# A nanobody at the surface of phosphopantetheine adenylyltransferase

The target was a bacterial phosphopantetheine adenylyltransferase, an enzyme of coenzyme A biosynthesis. The site was a pocket lined by strands, loops and helices, together with the helical surface beside it.

Target sequence: MKNIAVYPGSFDPFTNGHLDIIRRAHPLFEEIIIAVAINSKKSSLFSPEERVEMIGKVFKGWDKIKIDTFEGLTVDYCKEKNSRVILRGLRAVTDFDYEYAISLMNKKLAPEIETYFLMADNEYSFVSSTIVKEVARHGRAVSNQVPDIVGDALTKKFSV

Starting nanobody sequence: QVQLVESGGGLVQAGGSLRLSCAASGATSRLGIMTWFRQAPGKEREFVAAVNANGDGSTYLPSVKGRFTISRDNAKNTVYLQMSSLKPEDTAVYYCGGLYPSGYNSFEGELYWGQGTQVTVSS

Every structure and binding outcome described here came from computational prediction, and none was measured. Residues are numbered sequentially along each chain, without an antibody numbering scheme.

In the starting model, the binder's CDR3 loop reached into the pocket, CDR1 and CDR2 lay near target Thr94 and Phe126, and the framework met target Glu134, His138 and Arg140. Each step introduced one or two substitutions into the running best.

## The CDR3 loop and its surroundings

Carrying L31F/L99F, the binder was predicted to bind about as well as the starting design, which remained the running best. Binder position 31 only grazed target Thr94, before and after. Binder Phe99 kept leucine's packing against target Thr130 and added Ser128, but the extra contact brought the pair no evident benefit.

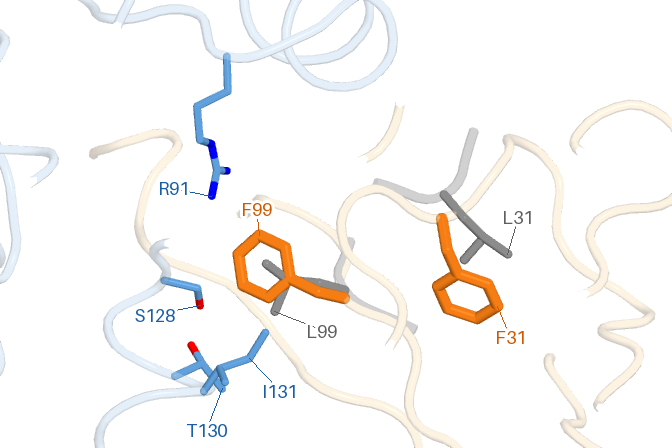
L31F/L99F with target Arg91, Ser128, Thr130 and Ile131, showing old side chains in gray, new ones in orange and target residues in blue. Only one of the repeated predictions is pictured each time, with dashes for its possible hydrogen bonds; the text goes by what most predictions agree on, which may be fewer bonds.

S58E/G109A likely made a far poorer binder than the running best. Binder Ser58 had brushed target Phe126, and the backbone of binder Gly109 had hydrogen-bonded to target Thr130. The variant could not be placed reliably on the target, leaving no new contacts to read. Glycine may have allowed a backbone shape that alanine resists, though the two substitutions were not separated.

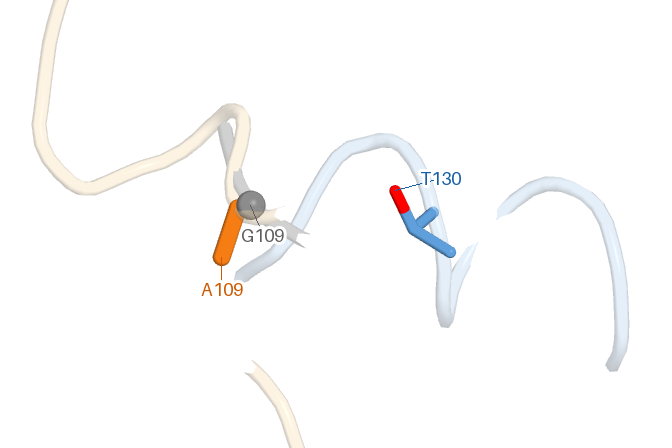
G109A with target Thr130.

Judged against the running best, N105Y greatly diminished predicted binding. Binder Asn105 had rested against target Tyr7 and hydrogen-bonded to His18 and the Pro8 backbone. Tyrosine found no stable contact and the nanobody shifted, suggesting that the ring did not fit this polar niche.

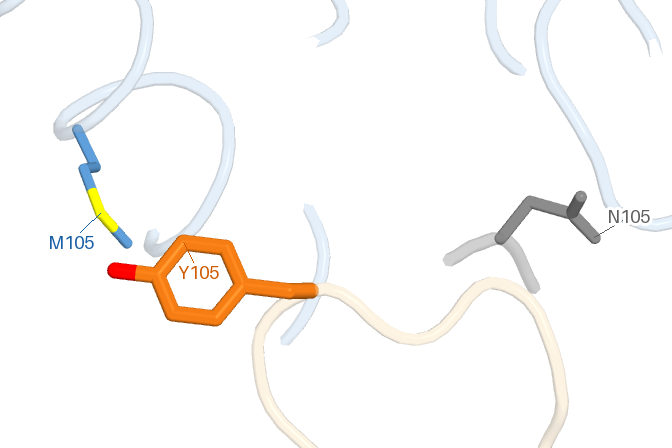
N105Y with target Met105, the old binder overlaid on the new pose.

With T59S/L111V, modelled binding was weaker than in the running best. Binder position 59 gave up its packing on target Phe126, and position 111 moved from target Glu134 to Thr130 and Ile131. The nanobody repositioned, losing the salt bridge from its Glu46 to target Arg140. Either smaller side chain could have loosened the fit.

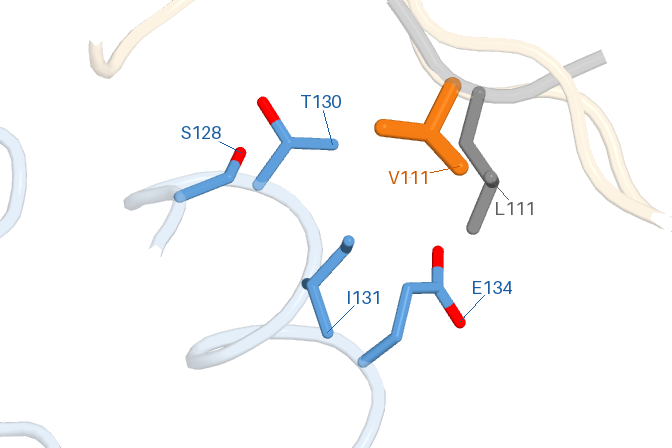
L111V with target Ser128, Thr130, Ile131 and Glu134.

## The rim and the pocket wall

A53G gave a likely better binder and became the running best. Binder Ala53 had packed against target Thr94, whereas glycine only skimmed Ala92 and Thr94. Other binder residues gained packing, however: Ile33 on target Arg91, Thr35 on target Ile131 and Asn54 on target Ala92. Removing a methyl group may have let the loops settle closer.

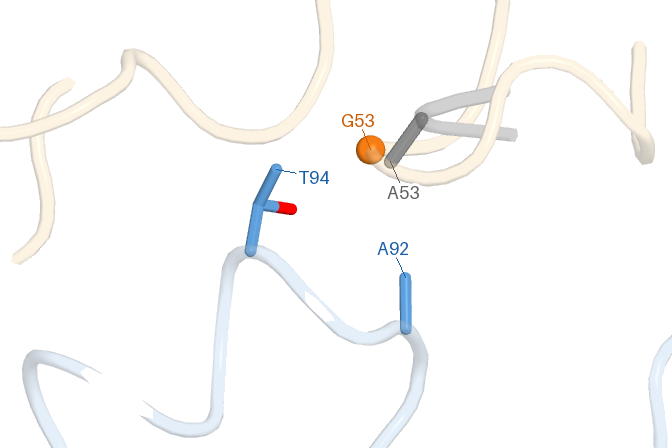
A53G with target Ala92 and Thr94.

Against that design, I33V/Y104S improved predicted binding, and both were carried forward. In this model, binder Val33 kept target Phe126 but let go of Arg91 and Ile131. Binder Ser104 shed tyrosine's packing on target Pro8, Ala37 and Phe70, retaining Gly9 and a backbone hydrogen bond to Arg88. Next door, binder Asn105 gained a hydrogen bond to target Tyr7. Less bulk perhaps helped CDR3 seat itself, but neither substitution can be credited alone.

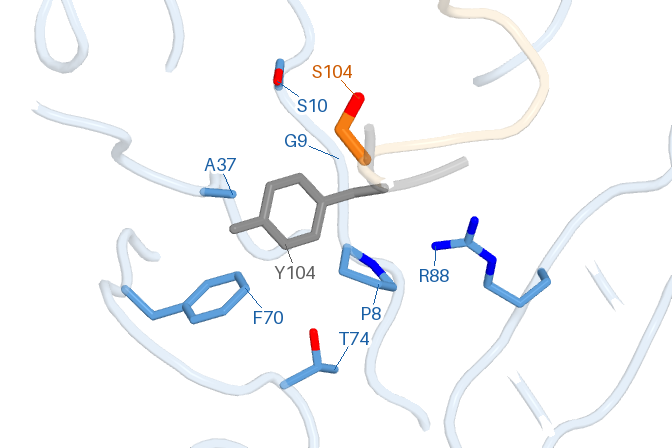
Y104S with target Pro8, Gly9, Ala37, Phe70 and Arg88.

## CDR1 and CDR2

Carrying N54D, the binder fell below the running best in predicted binding. Aspartate still lay against target Ala92 but lost asparagine's hydrogen bond to the backbone of target Val93. An amide can donate a hydrogen bond and a carboxylate cannot, which plausibly explains the loss.

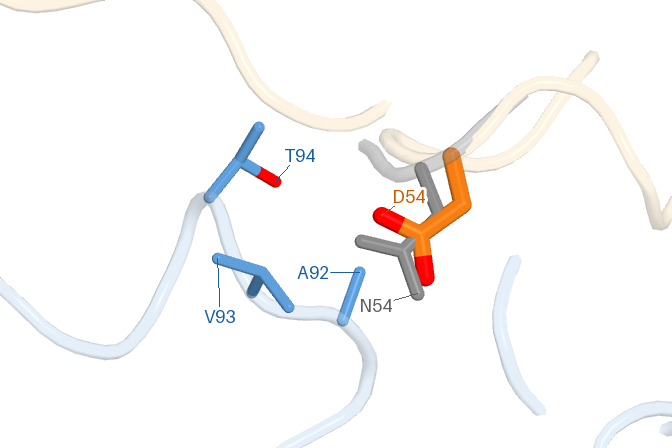
N54D with target Ala92, Val93 and Thr94.

L31Y produced what was likely a much poorer binder than the running best. Like leucine, tyrosine hardly reached target Thr94. Contacts disappeared elsewhere, including binder Phe47 on target Ile131 and a backbone hydrogen bond from binder Ser102 to target Tyr98. The local contacts did not explain so large a drop, especially as phenylalanine had been tolerated in an earlier pair.

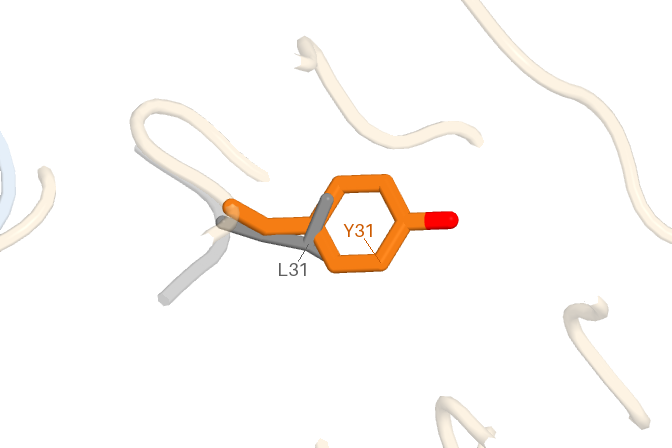
L31Y, with no target residue near enough to draw.

Compared with the running best, N54K/T59E sharply reduced computed binding. Binder Lys54 held neither of asparagine's contacts with target Ala92 and Val93, and binder Glu59 kept only a glancing touch on target Phe126. Both long, charged side chains seemed poor replacements for compact neutral ones, though their shares of the loss were unknown.

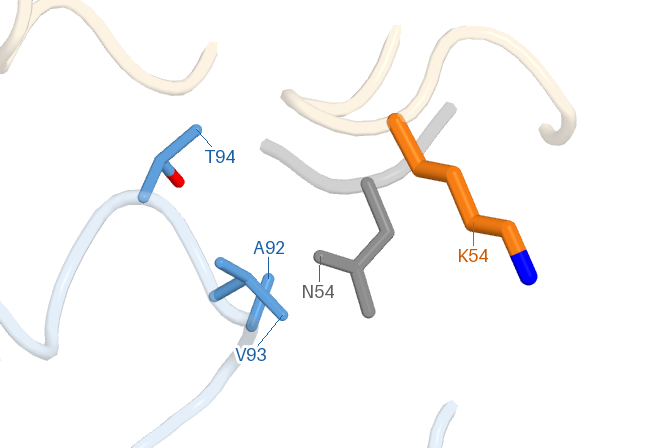
N54K with target Ala92, Val93 and Thr94.

## The base and tip of CDR3

With L99E, the binder was predicted to bind better, and this became the running best. Binder Leu99 had packed against target Thr130 and Ile131. Glutamate instead formed a salt bridge with target Arg91 and a hydrogen bond with Ser128, while binder Leu111 picked up target Ile131. The carboxylate apparently satisfied polar partners that neither leucine nor phenylalanine could.

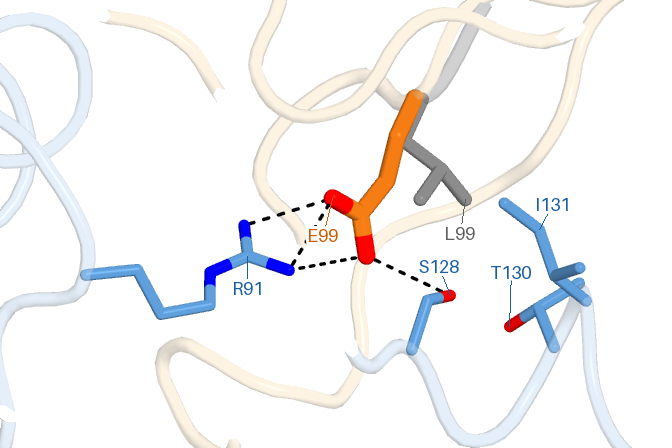
L99E with target Arg91, Ser128, Thr130 and Ile131.

N105A left a likely poorer binder than the new running best. Alanine exchanged hydrogen bonds to target Tyr7 and the Pro8 backbone for packing on Gly9. Nearby, binder Gly103 and Ser106 lost backbone hydrogen bonds to target Arg88 and Arg91, respectively. Small size alone seemed insufficient, and the amide probably helped hold the loop in place.

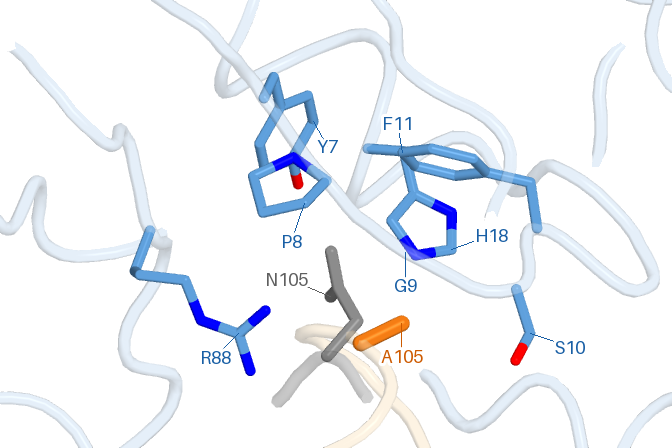
N105A with target Tyr7, Pro8, Gly9, His18 and Arg88.

## The flank of the site

Judged against the running best, T35N/D56E diminished modelled binding. Binder Asn35 packed on target Ile131 much as threonine had, but binder Glu56 lost the backbone hydrogen bond that aspartate had made to target Asn122. Binder Asn52 and Asn54 also lost hydrogen bonds, to target Asn122 and Val93. This suggested a disturbed CDR2, without establishing which substitution was responsible.

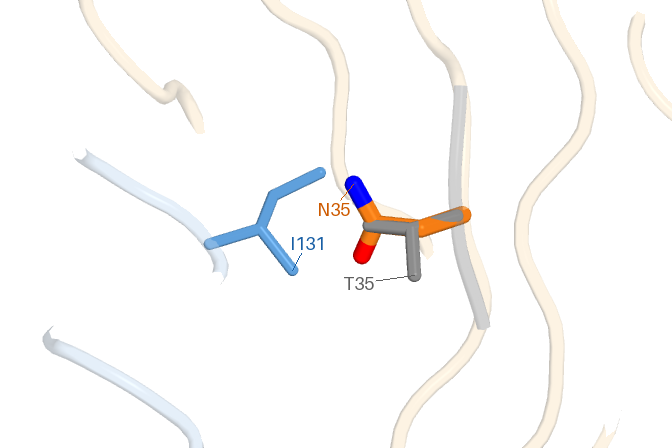
T35N with target Ile131.

## The pocket and its edge

Carrying N105K, the binder was expected to bind less well than the running best. In place of asparagine's hydrogen bonds, lysine brought a positive charge close to target Lys42. Binder Gly103 and Ser104 both lost their backbone bonds to target Arg88. Repulsion may have compounded the loss of the amide.

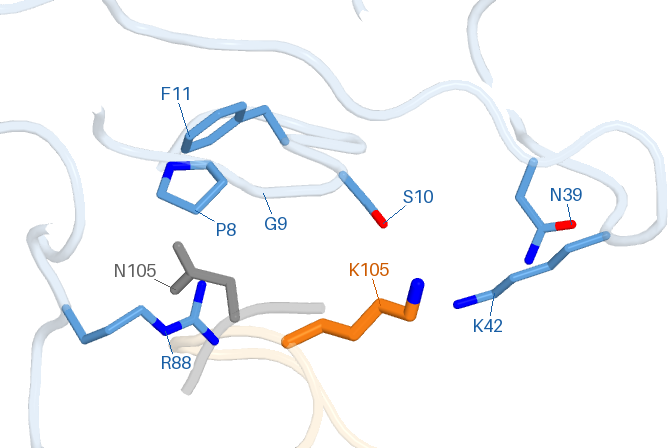
N105K with target Pro8, Gly9, Lys42 and Arg88.

F107W/G109L was likely a poorer binder than the running best. Binder Phe107 had nestled among target Gly17, His18, Ile21, Arg91, Ala120 and Val127, with a backbone hydrogen bond to Ser129. In a shifted pose, tryptophan lay against target Pro8, Thr74 and Arg88 instead, and binder Leu109 lost glycine's backbone bond to target Thr130. Added bulk at either position could have dislodged the loop.

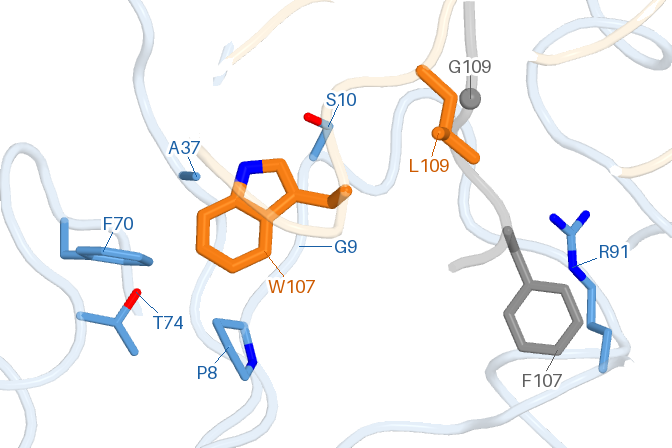
F107W/G109L with target Pro8, Gly9, Thr74 and Arg91, the old binder overlaid on the new pose.

Set against the running best, G32S made little difference to predicted binding and was not kept. Glycine had made faint contact with target Arg91 and Thr94, and serine formed a hydrogen bond to Arg91. That bond may only have repaid the cost of displacing water.

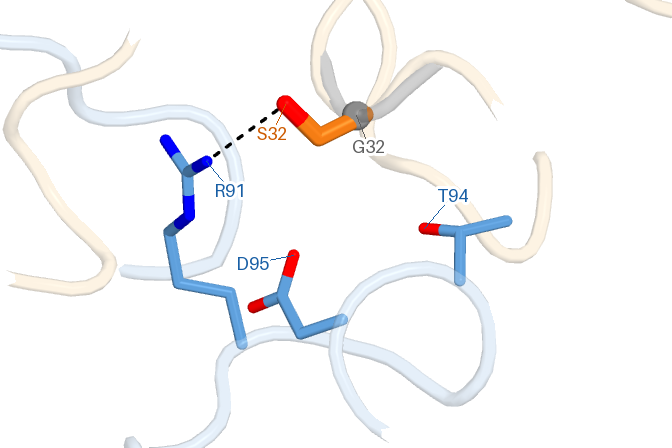
G32S with target Arg91, Thr94 and Asp95.

## The whole interface

The best design overall carried I33V/A53G/L99E/Y104S. It was predicted to bind far better than the start, with a confidently modelled interface.

Final sequence: QVQLVESGGGLVQAGGSLRLSCAASGATSRLGVMTWFRQAPGKEREFVAAVNGNGDGSTYLPSVKGRFTISRDNAKNTVYLQMSSLKPEDTAVYYCGGEYPSGSNSFEGELYWGQGTQVTVSS

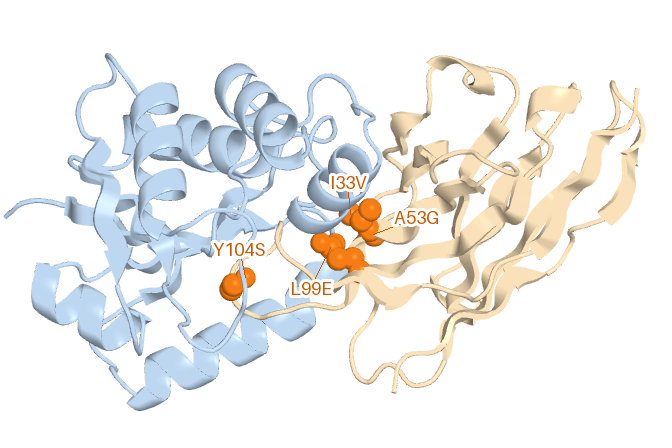
The final complex, with the target in pale blue, the binder in pale orange and side chains differing from the start as orange spheres.

For this target, the predictions favored a CDR3 with Phe107 in the largely hydrophobic recess, Asn105 hydrogen-bonding to target Tyr7 and Pro8, and Glu108 bonding to the backbone of target Ser10 and Phe11. At the loop's base, they favored glutamate at binder position 99, facing target Arg91.

Around the pocket, they favored glycine at binder position 53, an amide at 54, and the smaller Val33 and Ser104 as a pair. The binder's Thr59 on target Phe126, its Asp56 at target Asn122, and its framework Phe37, Phe47 and Glu46 along the stretch from target Ile131 to Val142 filled out the interface.

The predictions argued against replacing binder Asn105 with an aromatic, tiny or positive residue, against losing the amide at 54, and against tyrosine at 31. Enlarging binder Phe107 or Gly109 and replacing Thr59 also looked risky, although that evidence came only from paired substitutions.